The binder covered a largely helical surface of an ATP-cone domain-containing protein. Exposed hydrophobic side chains ran along this surface, with acidic residues beside them and a short C-terminal tail at one end.

Target sequence: MTLVVKRKGRKEAFDEKKLYASIFAACQECGLENEKSEHISEKIVHELNAHLKDRHEVNSTEIFGFVIEKLARLNEAVAFMYETHRDLVRS

Starting binder, a 122-residue nanobody (VHH): QVQLVESGGGLVQAGASLRLSCAASGSIDDSRVVLIGWYRQAPGKQRELVAAINVRKRRTNYADSVKGRFTISRDRAKNMVYLQMNSLKPEDTAVYYCNFQFKDGGRKYGSWGQGTQVTVSS

Modelled complex:
Amino acid sequence: MTLVVKRKGRKEAFDEKKLYASIFAACQECGLENEKSEHISEKIVHELNAHLKDRHEVNSTEIFGFVIEKLARLNEAVAFMYETHRDLVRS
Amino acid sequence: QVQLVESGGGLVQAGASLRLSCAASGSIDDSRVVLIGWYRQAPGKQRELVAAINVRKRRTNYADSVKGRFTISRDRAKNMVYLQMNSLKPEDTAVYYCNFQFKDGGRKYGSWGQGTQVTVSS
């Protein structure tokens, strides 16, 4: 299981359900229908899991950057909202 | 508390321009503003983002359907936000809302006004 290293050095298990929900919420704010929102959320989580294959640890900033980059290729507005929402939530 | 009042809507023909205004009043701590956006909601549809400013990063983004036609701007001194809408199409018909989103202990905080109706006839 890959551990996420937070800014202060704390480690926690990667929570793909939390990531999915965050992406889904950004999609909904952009007005995407449920089916499209699910597709994008599932695709990004799947690609991140593949990226993290065989990784023991990863910085949370690497995960964030990966997600934004992949989202931007699919829908620029969703990537923008996902990035902006991180600025609203303290980690 | 921040209070938002949208104005500038109306009935126009396709191809026309409109400029929407959003007056923000009340106690605004600018250092806490993270996002300023315009959203719209057509009857029977969910509310969707039209244009937004990420205040901290000073970046803007637009829905694909309005890119090149709409421009969001802000006058910080007047606490006003604008949406310039050019080349209007019937599919732009909706109630338009502005929204400020703030950070407050990690929580998203914001409010919505009553909106302003934009109707574009062919």

Residues are numbered sequentially along each chain, not by an antibody scheme. At the start, the binder's CDR1 lay against the target's Met81, Thr84 and Leu88, and CDR2 covered Phe80, Glu83 and Asp87. CDR3 reached the target's Glu29 and Leu88, while the framework met the stretch around Glu29 and, elsewhere, Glu76. All the complexes were computed, so every structure and binding outcome here is a prediction, not a measurement. Each design added mutations to the best binder so far, the parent sequence.

## Design 1

In K57R+Q101K+K108P, the outgoing Lys57 had formed a salt bridge with the target's Glu83, Gln101 had hydrogen-bonded to Glu29, and Lys108 had rested on Leu88. The variant was predicted to associate far more readily than the starting binder and became the parent sequence. Arg57 bridged both Glu83 and Asp87, despite the target's nearby Arg90. Lys101 paired with Glu29 and packed on Leu88, while Pro108 made no lasting contact. Better charge pairing probably helped, though the mutations' contributions could not be separated.

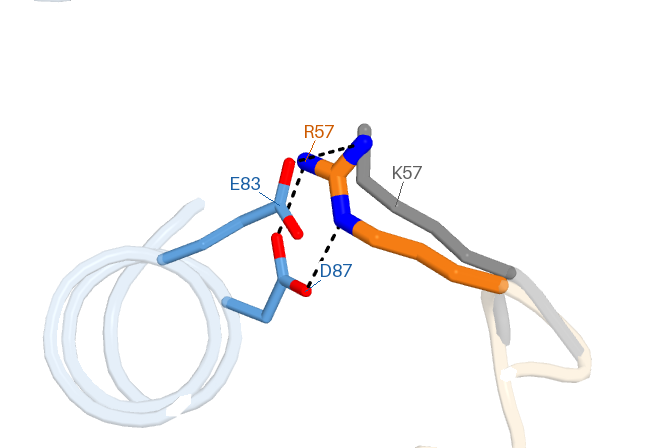
K57R beside the target's Glu83 and Asp87, with the old side chain gray, the new one orange and target residues blue. In every panel, a dashed line is a polar contact in that particular model; a bond that most other predictions lack is treated as absent in the text.

## Design 2

R57H+R59K replaced two CDR2 arginines, both paired with the target's Glu83, the first also with Asp87. The model indicated a much weaker interface. His57 still touched Glu83 and hydrogen-bonded to Asp87, but its salt bridges were gone, and Lys59 only grazed the target. Histidine is shorter and mostly neutral, so these acids were probably left poorly compensated.

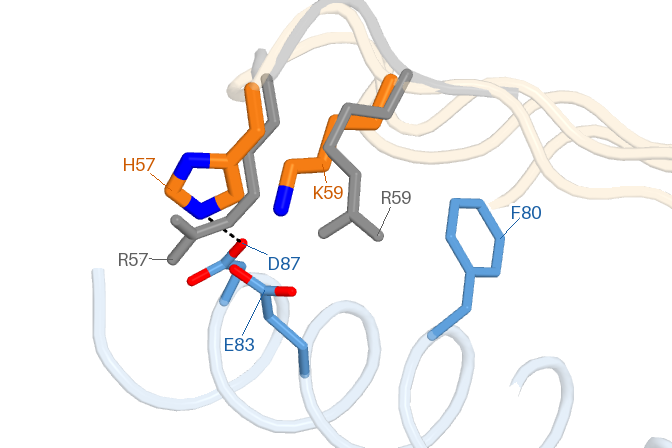
R57H+R59K with the target's Phe80, Glu83 and Asp87.

## Design 3

N54Y+R57P+D104V altered Asn54, which lay on the target's Phe80 and hydrogen-bonded to Thr84 and Asp87; the salt-bridging Arg57; and Asp104, whose backbone bonded to that of the target's Leu88. Predicted engagement fell sharply, and no reliable pose emerged. Tyrosine may have crowded a snug site, and proline both removed a charge and would have constrained the loop.

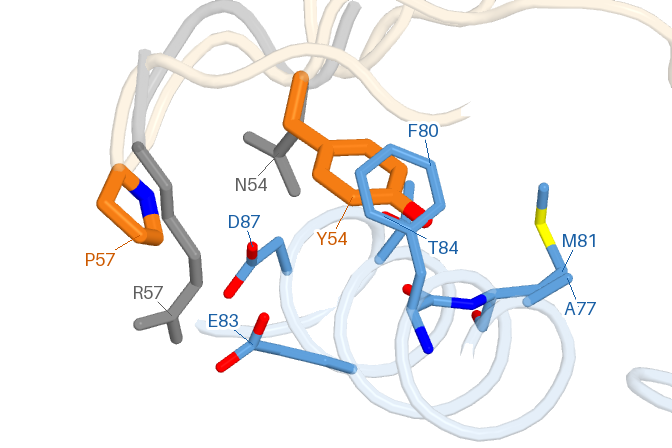
N54Y+R57P overlaid on the parent's pose, near the target's Phe80, Glu83, Thr84 and Asp87.

## Design 4

L35F+R57G+D104Y changed Leu35, which sat on the target's Phe80 and Thr84, along with Arg57 and Asp104, the partners of Glu83, Asp87 and Leu88. Modelled association was far poorer than the parent's. The binder shifted, and although Phe35 kept the leucine's partners, neither Gly57 nor Tyr104 held a steady contact. Losing the arginine's salt bridges was one plausible cause.

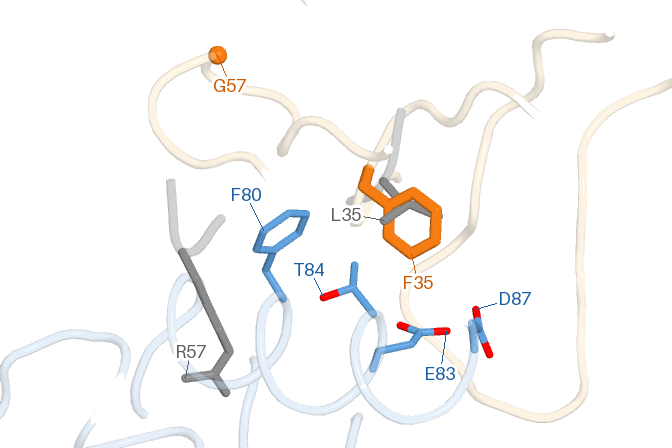
L35F+R57G, with the old binder overlaid on the new pose, near the target's Phe80, Glu83, Thr84 and Asp87.

## Design 5

L35I+N54E changed two residues that both touched the target's Phe80 and Thr84, with Asn54 also bonding to Asp87. The computed interface was much weaker, and the binder could not be placed with confidence. Glutamate would have brought a negative charge toward Asp87, and isoleucine's branching may have fitted less well.

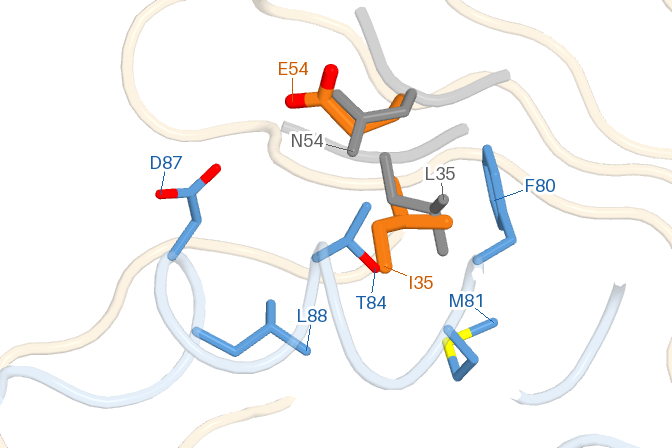
L35I+N54E with the target's Phe80, Met81, Thr84 and Asp87.

## Design 6

N54D+N61H+K101R+K103R again changed Asn54, together with Asn61 on the target's Ala77 and Phe80, Lys101 at Glu29 and Leu88, and Lys103 at Ser91 and the Arg90 backbone. Engagement was predicted to drop steeply. Asp54 lost both hydrogen bonds and sat close to the like-charged Asp87, a likely penalty. His61 extended to Glu76 and Arg101 kept its salt bridge, but Arg103 only brushed the tail.

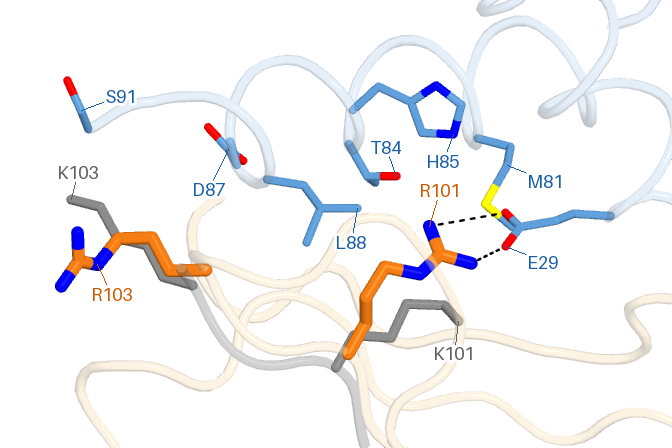
K101R+K103R with the target's Glu29, Leu88 and Ser91.

## Design 7

R59K+K103R exchanged basic residues: Arg59 had paired with the target's Glu83, and Lys103 had touched Ser91 and bonded to the Arg90 backbone. This variant was expected to associate more readily, and it became the parent sequence. Lys59 kept the salt bridge and added packing on Phe80, while Arg103 kept the backbone bond and lay along Leu88, Arg90 and Ser91. Closer packing may explain the gain. Both mutations had appeared in poorer designs, so their effects seemed to depend on their company.

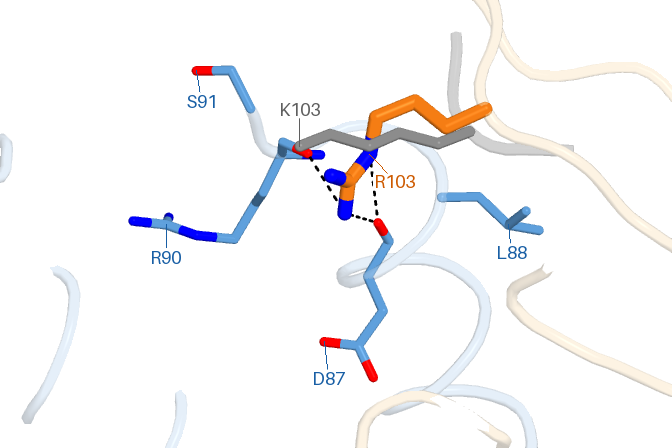
K103R with the target's Asp87, Leu88, Arg90 and Ser91.

## Design 8

T60N+R103Q replaced Thr60, which scarcely reached the target's Phe80, and Arg103, which lay along the tail. The model gave a weaker interface. Asn60 stayed peripheral, and Gln103 kept the bond to the Arg90 backbone but lost the packing around it. The binder's Leu49 and Lys59 also came off Phe80, so the loss may have reflected looser packing overall.

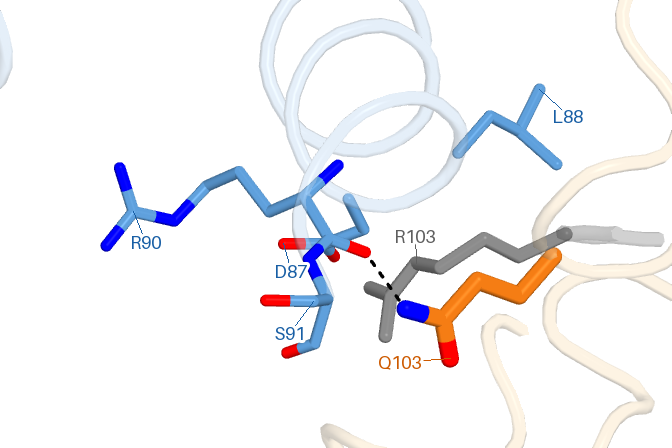
R103Q with the target's Asp87, Leu88, Arg90 and Ser91.

## Design 9

L35N+R57N+K59Q+P108I changed Leu35 on the target's Phe80, Met81 and Thr84, both basic partners of Glu83, and Pro108, which by now rested on Leu88 and Val89. Predicted engagement waned greatly, with no dependable pose. Putting a polar amide on the hydrophobic patch while removing two positive charges probably undermined both kinds of contact at once.

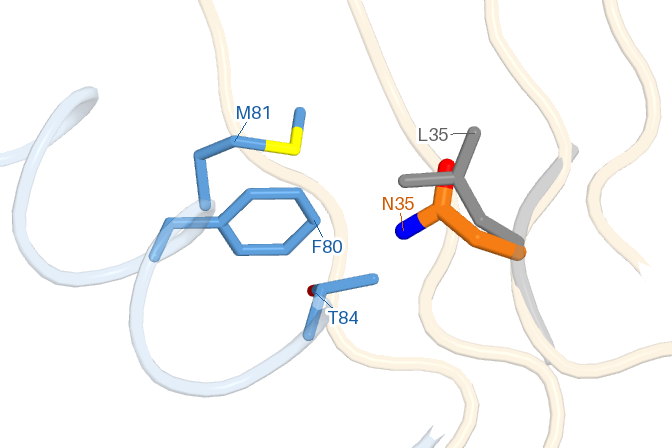
L35N overlaid on the parent's pose, near the target's Phe80, Met81 and Thr84.

## Design 10

R32L+R103K changed the binder's Arg32, which had no steady contact, and Arg103, which held the target's Leu88, Arg90 and Ser91. The variant was predicted to associate less readily than the parent. The new leucine also stayed clear of the target, while Lys103 packed only on Arg90 and lacked the backbone bond. That looser hold may have mattered, but an indirect effect of R32L was also possible.

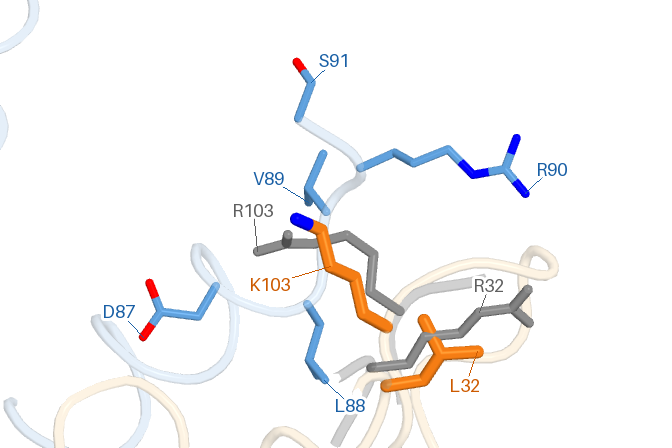
R32L+R103K with the target's Leu88, Arg90 and Ser91.

## Design 11

I53V+R57T+N61L+R103K replaced Ile53, at the edge of the target's Phe80; Arg57, on Glu83 and Asp87; Asn61, on Ala77 and Phe80; and Arg103, on the tail. The modelled interface weakened greatly. Val53, Thr57 and Lys103 made only glancing contacts. Leu61 extended to the target's Glu76, and the binder's Asp64 came close to that same acid. Lost salt bridges and added repulsion were plausible causes.

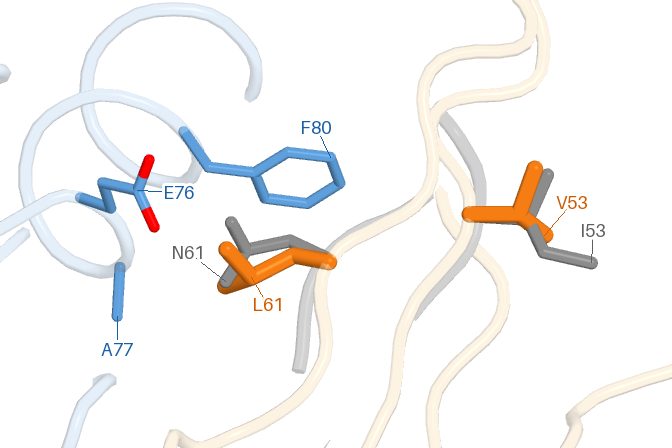
I53V+N61L with the target's Glu76, Ala77 and Phe80.

## Design 12

V33I+I36V+R103K+G110E combined three positions lacking steady target contact with Arg103, which lay on the target's Leu88, Arg90 and Ser91. Predicted engagement intensified, and this became the parent sequence. Lys103 packed on Leu88 and Arg90 and this time kept the backbone bond. Ile33 and Val36 stayed off the target, Glu110 approached the like-charged Glu29, and the framework lost some hydrogen bonds. The contacts did not explain the gain, which might have come from subtle changes in loop shape.

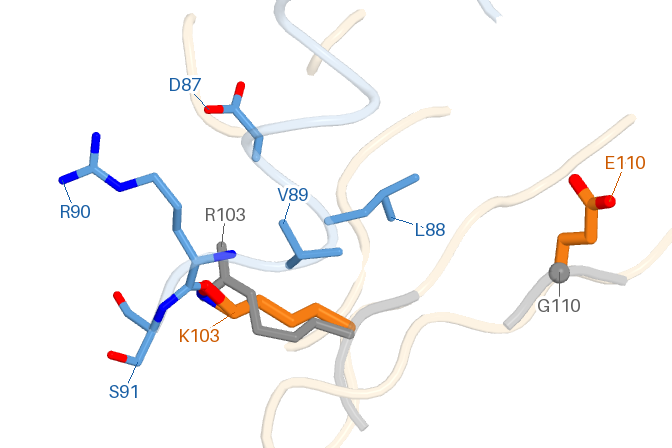
R103K+G110E with the target's Leu88, Val89, Arg90 and Ser91.

## Design 13

N54S+T60S shortened Asn54, the hydrogen-bonding partner of the target's Thr84 and Asp87, and Thr60, which hardly touched Phe80. Computed association was far below the parent's. Ser54 stayed on Phe80 but made neither hydrogen bond, presumably for lack of reach, and several other packing contacts slipped. Ser60 remained marginal, making position 54 the likelier cause, though it was not tested alone.

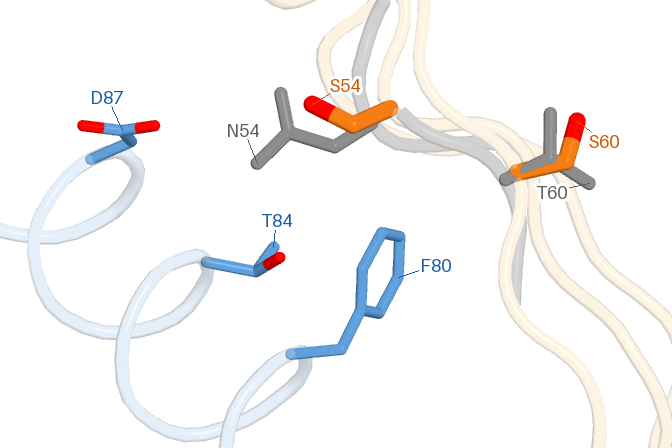
N54S+T60S with the target's Phe80, Thr84 and Asp87.

## Design 14

N54S+K101E+K103R changed Asn54 at the target's Thr84 and Asp87, Lys101 at Glu29 and Leu88, and Lys103 at Leu88 and Arg90. The model suggested a far weaker interface and settled on no trustworthy pose. Beyond the likely cost of serine, Glu101 would have replaced a salt bridge with repulsion from Glu29, which already had the binder's Glu110 nearby.

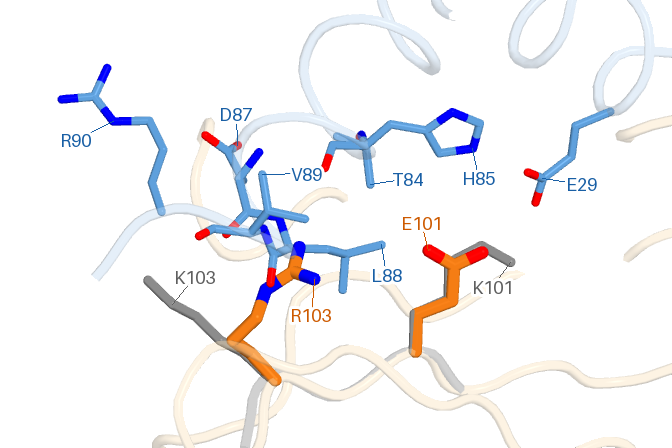
K101E+K103R overlaid on the parent's pose, near the target's Glu29, Leu88 and Arg90.

## Design 15

R57H+K103M removed the arginine bridging the target's Glu83 and Asp87 and the lysine bonded to the Arg90 backbone. Engagement was predicted to decline steeply. His57 hydrogen-bonded to both acids but formed no salt bridge, and Met103 kept only the Leu88 packing. As in design 2, neutral hydrogen bonding seemed a poor substitute for a positive charge at position 57.

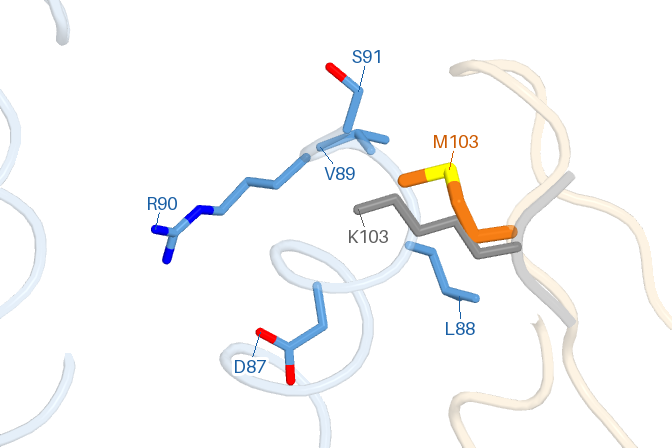
K103M with the target's Leu88, Val89, Arg90 and Ser91.

## Design 16

N54R+N61Y+G106M enlarged Asn54 and Asn61, both on the target's Phe80, and Gly106, which had no steady contact. The variant was expected to associate far less readily than the parent. Yet Arg54 formed salt bridges with Glu83 and Asp87, and Tyr61 spread to Glu76, while Met106 stayed clear. The Thr84 hydrogen bond disappeared and the binder's Leu35 left Phe80 and Met81, suggesting that added bulk disturbed the central packing.

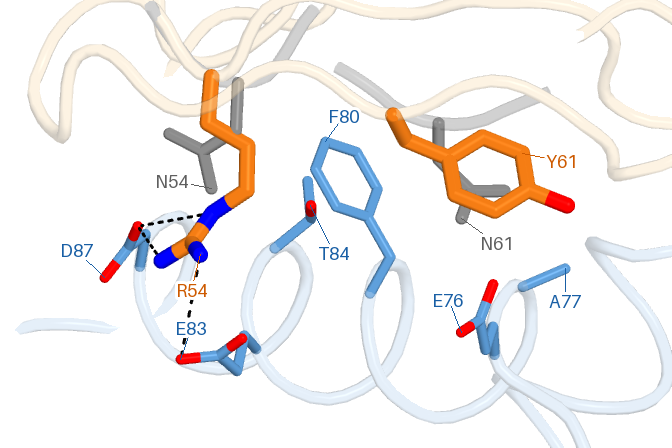
N54R+N61Y with the target's Glu76, Phe80, Glu83, Thr84 and Asp87.

## Design 17

V34I+N61K replaced Val34, on the target's Leu88, and Asn61, on Ala77 and Phe80. The modelled interface was far weaker, and the pose was uncertain. Both sites may have had little spare room, but there were no reliable contacts to show it.

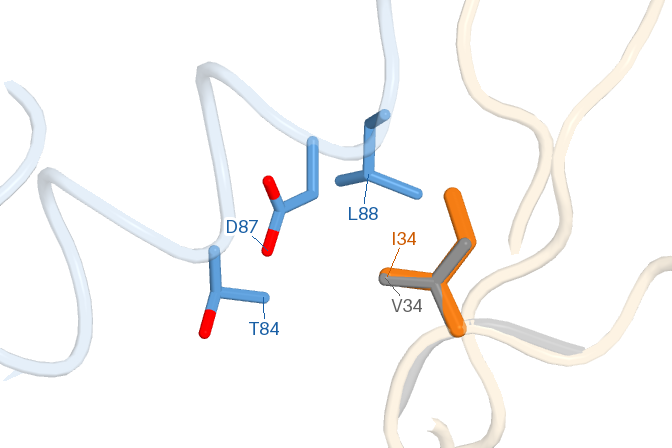
V34I overlaid on the parent's pose, near the target's Thr84, Asp87 and Leu88.

## What the predictions favored

Design 12 was the best overall, with a confidently modelled interface and far better predicted binding than the start. It carried V33I+I36V+K57R+R59K+Q101K+K108P+G110E, position 103 having returned to lysine.

Final sequence: QVQLVESGGGLVQAGASLRLSCAASGSIDDSRIVLVGWYRQAPGKQRELVAAINVRRRKTNYADSVKGRFTISRDRAKNMVYLQMNSLKPEDTAVYYCNFKFKDGGRPYESWGQGTQVTVSS

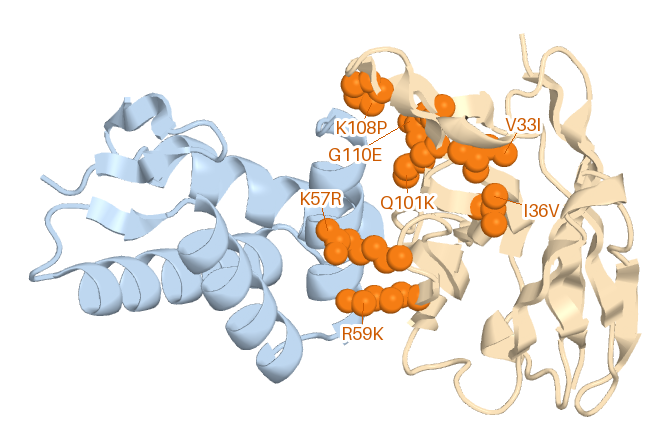
The final complex, with the target pale blue, the binder pale orange and side chains that differ from the start as orange spheres.

The predictions favored a snug hydrophobic center bordered by positive charges. The binder's Leu35, Leu49 and Ala52 covered the target's Phe80 and Met81 between them, while Val34 and Pro108 lay on Leu88. Asn54 offered a compact, neutral amide that bonded to the target's Thr84 and Asp87, and Asn61 fitted against Ala77 and Phe80. Every design that replaced Leu35, Asn54 or Asn61 fared far worse, although always alongside other mutations.

Around that center, the target's acids were best met by long basic side chains: Arg57 for Glu83 and Asp87, Lys59 for Glu83, Lys67 for Glu76, and Lys101 for Glu29, which also bonded to the binder's Tyr39. Position 103 accepted lysine or arginine, preferably packed on the target's Leu88 and bonded to the Arg90 backbone. The predictions argued against short or neutral residues at 57, acids at 54 or 101, and extra bulk at 54 or 61, even where it brought new contacts.